Scientist: This site on the C-type lectin BML-2-like protein mixes exposed leucines and aromatic rings with acidic side chains. How does a binder cover the greasy parts without leaving a buried charge unpartnered? The starting point is an 81-residue minibinder.

Target sequence: MATRSLATALAAAIATATCLLVRPAEAIVCELPYEDIGGKCLFVDPLVSDTWYNMRLFCRTLGAGGELVKIDSANLLADIIAYIKRYHFDSANYWIGANDEDFEQKFKWQDGTAVPTGSPFWRYECDQSLSQRPLLDTTRNCAALDMDAHFLLSDFPCLGDDEVKFSPICEAI

Starting binder: MSEEFIYEGQLVLEKNGERIVVNVPDTSPELLLRMIAILRHVLQSPNEDIRELAERLAAAEGDEDEIEAVLEEYDEIERNE

Colleague: All the structures and binding verdicts here are computed predictions, not measurements. In the starting model, the binder's first helix lays P29, L32, L33 and I36 against a patch that includes the target's F58, T61 and L62. Further along, binder R40 meets target D45. A binder loop carrying F5 and Y7 adds contacts, and the first strand runs beside target L47. Each step makes its swaps on the template, meaning the best design so far.

Scientist: Does R40H weaken or strengthen binding to the target?

Colleague: It weakens predicted binding. From the binder's helix, R40 forms a salt bridge with target D45, rests against F43 and hydrogen bonds to the backbone of V44. Histidine is shorter and mostly uncharged, so it may fail to replace those links here. The variant has no reliable pose, which leaves its own contacts unknown.

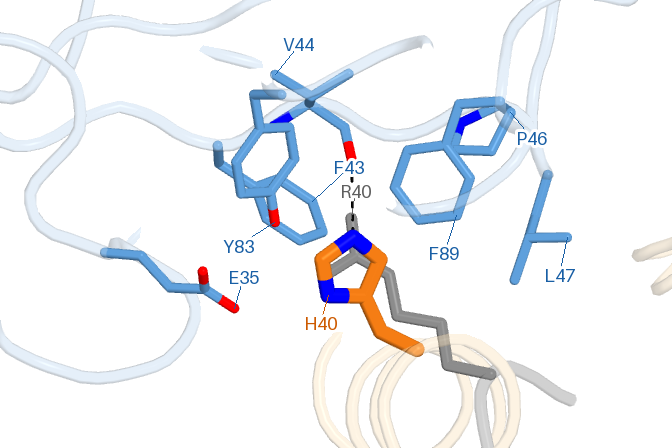
R40H is shown with the old side chain in gray, the new one in orange and target residues, including F43, V44 and F89, in blue. Here and below, any dashes link polar atoms that lie close in one sampled model; some don't hold up in repeat predictions, and the text doesn't count them.

Scientist: Would the variant with L33E and Q44W bind less well than the template?

Colleague: Yes, less well, according to the prediction. Both positions are in the binder's helix, where L33 lies against target P33 and L62, and Q44 just grazes target Y87 and F89. Glutamate may put a charge in a greasy spot, or tryptophan may be too bulky. With no dependable model of this complex and neither swap made alone, I can't divide the blame.

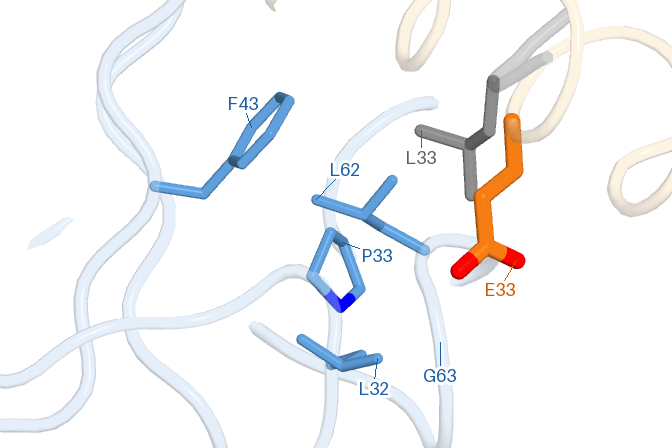
L33E is shown near target P33, F43 and L62.

Scientist: What verdict would you give Y7W with R40L?

Colleague: Unfavourable; modelled binding goes down. In the binder's loop, Y7 contacts target V48, D50 and M55 and hydrogen bonds to the backbone of S49. Tryptophan changes the ring and removes the hydroxyl, while leucine at binder position 40 cannot make arginine's polar links. Either loss could matter, and the variant's placement is uncertain.

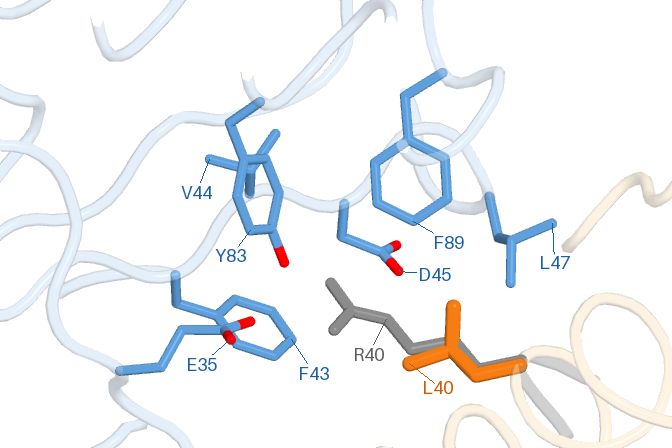
R40L is laid onto the template's pose beside target F43, V44 and D45.

Scientist: Does R40W weaken or strengthen binding?

Colleague: It is predicted to weaken it. A broad ring might seem a good partner for target F43, but it offers no positive charge to D45. I suspect that extra surface doesn't repay the lost salt bridge, though there is no trustworthy pose to show where the ring goes.

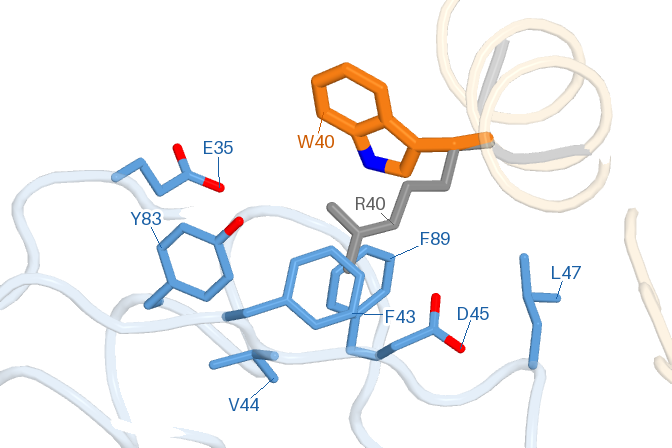
R40W is overlaid on the template's pose near target F43, D45 and F89.

Scientist: Would the variant with L13V and R40V bind less well?

Colleague: Yes, it is expected to. L13, on the binder's strand, touches target L47. Valine generally suits strands but has less reach. At binder position 40 it gives up the pairing with target D45 and is also a poor helix former. The binder can't be placed with confidence, and the two effects can't be separated.

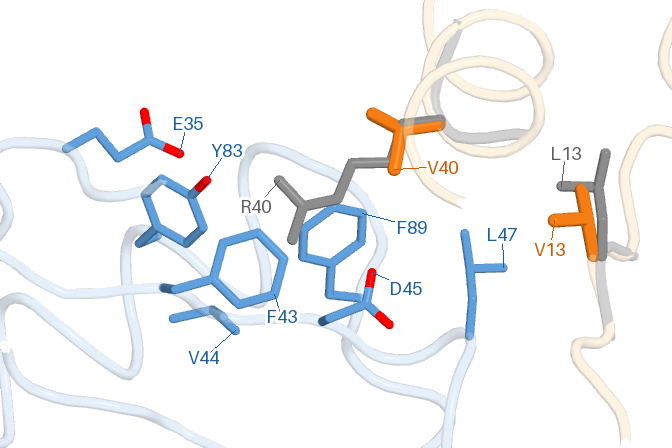
R40V and L13V are laid onto the template's pose with target F43, D45 and L47.

Scientist: What is your verdict on R40Y?

Colleague: Unfavourable; computed binding falls. Tyrosine offers both a ring and a hydrogen bond donor, but its rigid, neutral side chain may be unable to serve target D45 and the V44 backbone as arginine does. No convincing pose emerges to check that against.

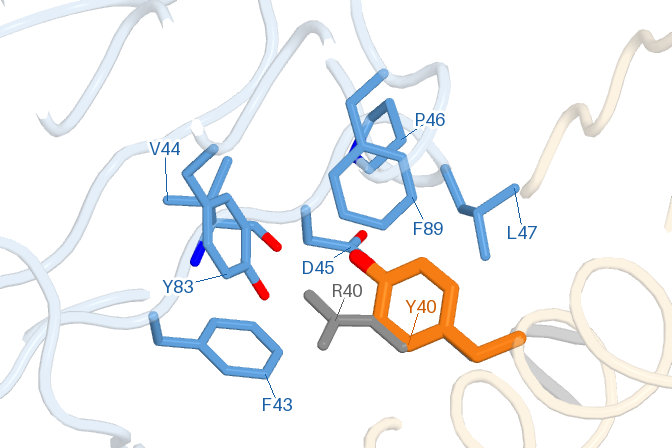
R40Y is superimposed on the template's pose beside target F43, V44 and D45.

Scientist: Does a small polar residue, as in R40S, weaken or strengthen binding?

Colleague: It weakens it in the prediction. Serine can hydrogen bond, but it is probably too short to span the gap to target D45 or cover F43. Its actual contacts are unresolved.

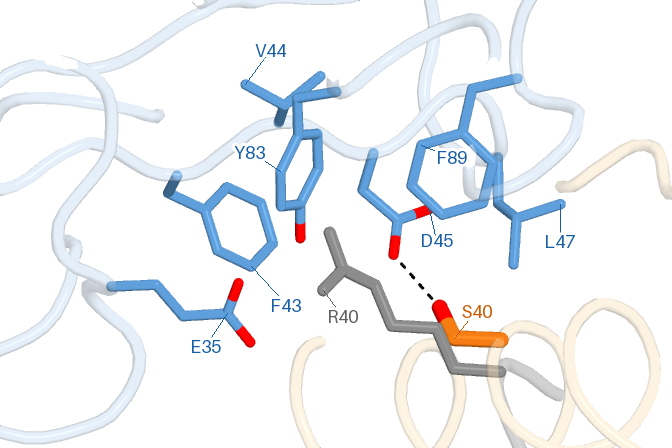
R40S is shown with target F43, V44 and D45.

Scientist: Would the Y7M variant bind less well than the template?

Colleague: Yes, less well, as modelled. Methionine keeps the binder's loop hydrophobic but has neither tyrosine's ring nor its hydroxyl. The cost could lie in the packing around target V48 or in the hydrogen bond to S49, and the pose is too uncertain to say which.

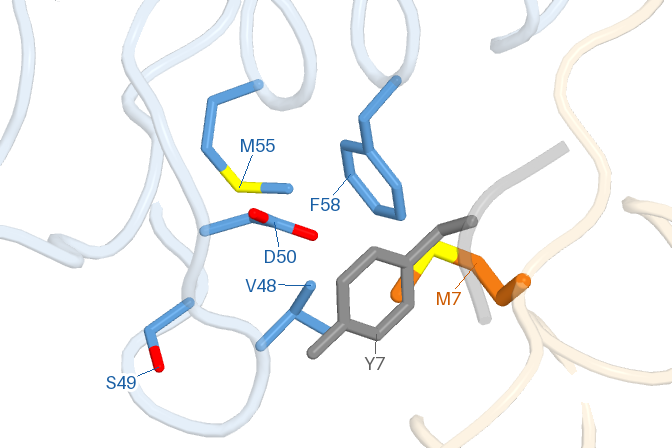
Y7M is shown with target V48, S49, D50 and M55.

Scientist: How would you judge R40Q?

Colleague: Unfavourable; predicted binding drops. Glutamine is flexible and can donate hydrogen bonds, but it is shorter than arginine and cannot form a salt bridge with target D45. Again there is no firm pose. I infer that this template leans heavily on arginine's combination of reach and charge.

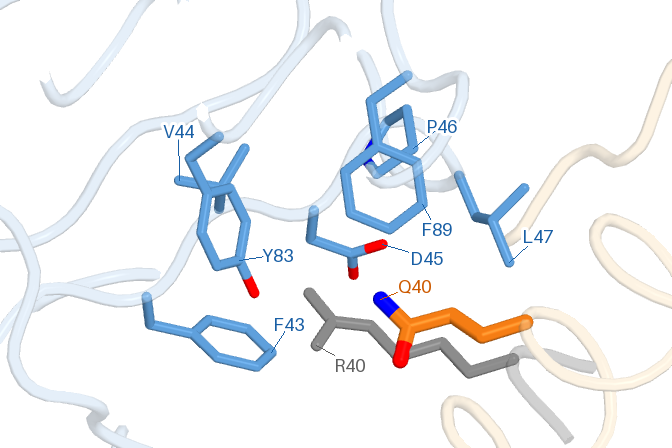
R40Q is shown among target F43, V44, D45 and F89.

Scientist: Does L39K weaken or strengthen binding?

Colleague: It weakens computed binding. L39, in the binder's helix, only brushes target L47, and the lysine can't be placed reliably, so the contacts don't explain the result. A charge beside that leucine may be costly, or the binder's own packing may suffer. The starting design remains the template.

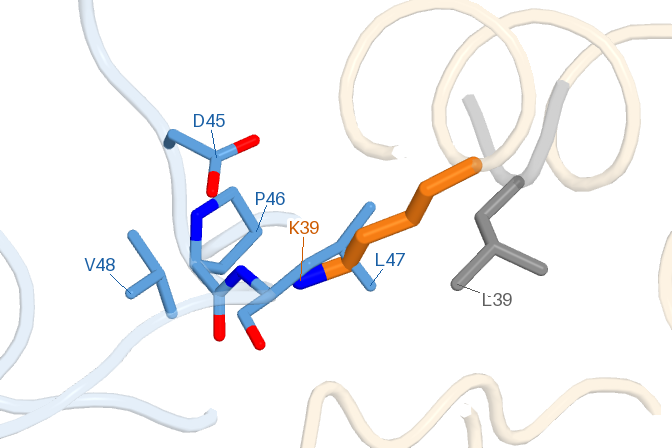
L39K is laid onto the template's pose near target D45, P46, L47 and V48.

Scientist: Would the Q44K variant bind less well than the template?

Colleague: No, it is predicted to bind far better. Where the binder's glutamine hardly reaches target Y87 and F89, lysine lies against both rings, forms a salt bridge with E35 and hydrogen bonds to Y83. That seems a good chemical match, with a hydrocarbon stem for the aromatics and a charged tip for the acid and hydroxyl.

Elsewhere, binder E3 gains target L57, binder F5 takes over target M55 from binder Y7, and binder L33 trades target P33 for F58. Q44K goes into the template.

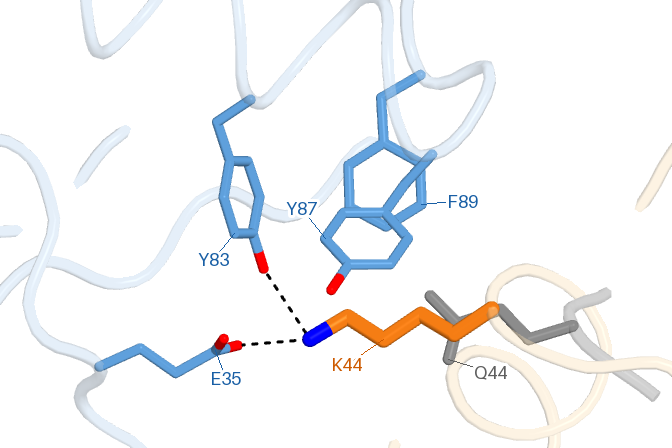
Q44K is shown with target E35, Y83, Y87 and F89.

Scientist: What verdict would you give P29A?

Colleague: Neutral; predicted binding is about flat. Near the start of the binder's helix, alanine touches target T61 just as proline does, while binder I36 shifts from target F58 to F43. The proline ring appears dispensable, but alanine reaches nothing new. The template keeps P29.

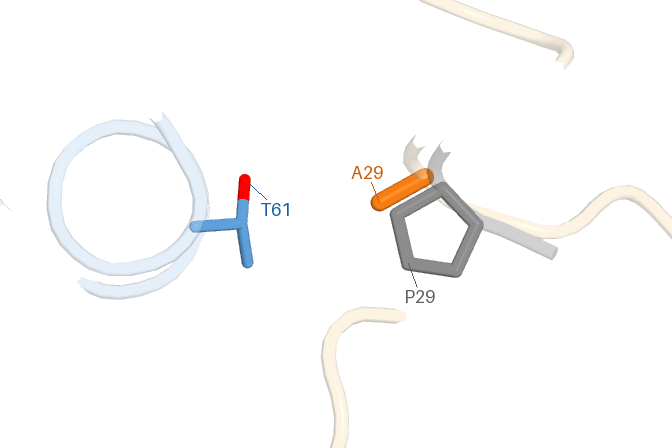
P29A is shown beside target T61.

Scientist: Does P29M weaken or strengthen binding?

Colleague: It strengthens modelled binding. Methionine keeps the contact with target T61 and extends to F58 and L62. Since alanine makes little difference, the likely benefit is a longer, flexible, hydrophobic side chain settling onto the target's helix.

The surroundings adjust too. Binder E4 meets target T61, and binder F5 gains target V48 and a backbone hydrogen bond to T61. Binder L33 and I36 leave target F58, and binder L43 leaves target L47. P29M joins Q44K in the template.

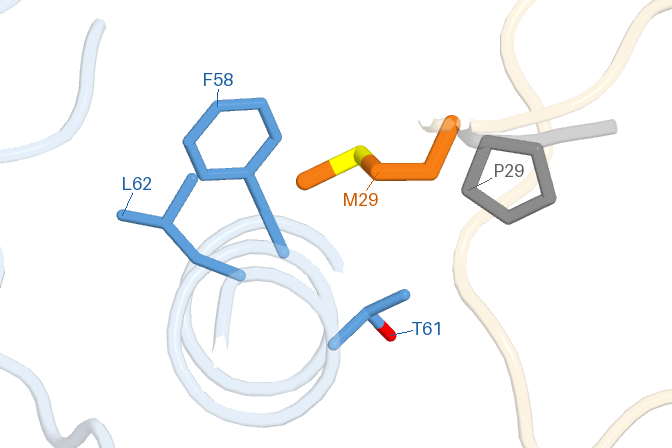
P29M is shown with target F58, T61 and L62.

Scientist: Would the R40G variant bind less well than this template?

Colleague: Yes, far less well, by prediction. Binder R40 now forms salt bridges with both E35 and D45 on the target, lies against F43 and F89, and hydrogen bonds to the V44 backbone. Glycine loses all that and merely skims target L47, while binder I36 moves from target F43 to D45. Emptying this position probably accounts for the drop, and glycine may also loosen the helix.

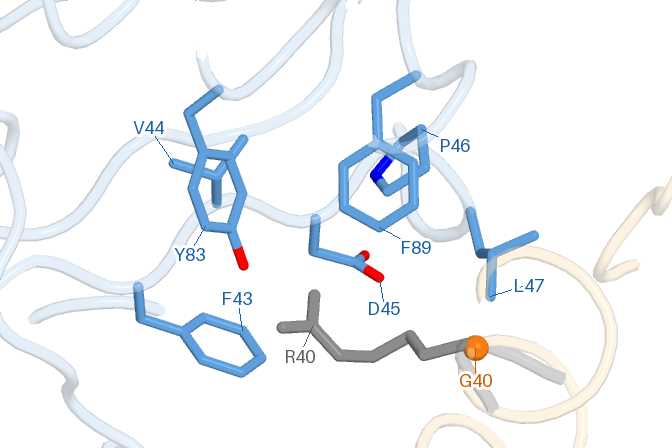
R40G is shown with target F43, D45, L47 and F89.

Scientist: What is your verdict on Y7F together with R40H?

Colleague: Favourable; predicted binding goes up. In this template binder Y7 contacts only target V48, with no hydrogen bond to S49, and phenylalanine preserves that packing. Binder H40 gives up the salt bridges and the backbone bond, but it sits against target F43, D45 and F89 and hydrogen bonds to D45. Binder L33 replaces binder I36 against target F43, and binder L11 and L32 lose target V48. Both swaps are carried forward.

Scientist: Yet R40H alone lowers predicted binding in the starting design. What differs?

Colleague: Its company. With binder K44 pairing with target E35, and binder M29 holding the other end of the helix, arginine's charge may be less necessary. It is also possible that Y7F supplies the gain by shedding an idle hydroxyl, and histidine is merely tolerated. Neither swap appears alone on this template, so the credit belongs to the pair.

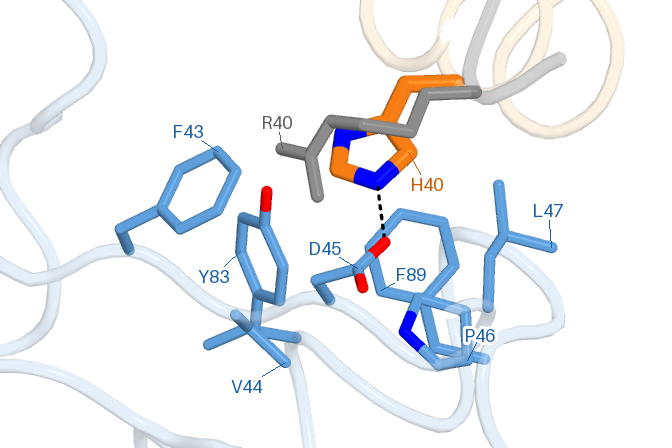
R40H is shown with target F43, D45 and F89.

Scientist: Which design comes out best overall?

Colleague: The one carrying Y7F, P29M, R40H and Q44K. It is predicted to bind far better than the starting design, and its interface is modelled with confidence.

Final binder: MSEEFIFEGQLVLEKNGERIVVNVPDTSMELLLRMIAILHHVLKSPNEDIRELAERLAAAEGDEDEIEAVLEEYDEIERNE

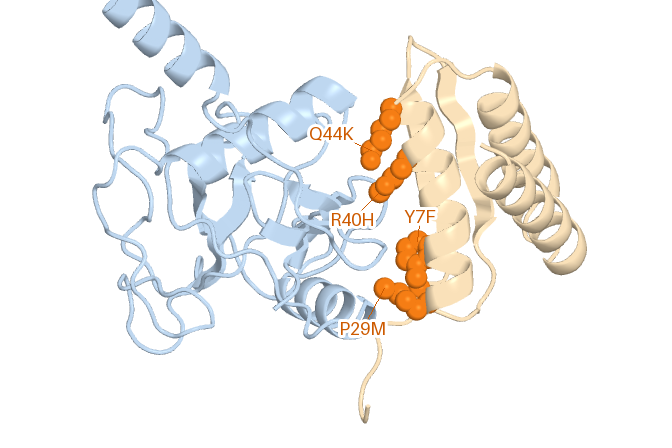
The whole final complex is shown with the target in pale blue, the binder in pale orange and the side chains from Y7F, P29M, R40H and Q44K as orange spheres.

Scientist: So what does this target want from a binder?

Colleague: The predictions favour a helix anchored in two places. At binder position 44 they favour lysine, which pairs with target E35, hydrogen bonds to Y83 and lies along Y87. At binder position 29 they favour a long hydrophobic side chain, here methionine, across target F58, T61 and L62. Between these, binder position 40 does best with a residue that covers target F43 while giving D45 a polar partner: arginine, or histidine alongside the other retained swaps.

Nonpolar contacts complete the modelled interface. Binder F5 spreads over the target's helix around M55 and F58, and an aromatic ring at binder position 7 meets target V48. Binder L11 and L39 cover target L47, binder L33 meets target F43 and L62, and binder L43 meets target F89.

The predictions argue against glycine, serine, glutamine, tyrosine or tryptophan at binder position 40, methionine at 7 and lysine at 39. Leucine or valine at 40, glutamate at 33, valine at 13 and tryptophan at 7 or 44 are suspect only as members of losing pairs. Most of those verdicts come from the starting design, and a swap disfavoured there can still belong in a better predicted binder once its neighbours change.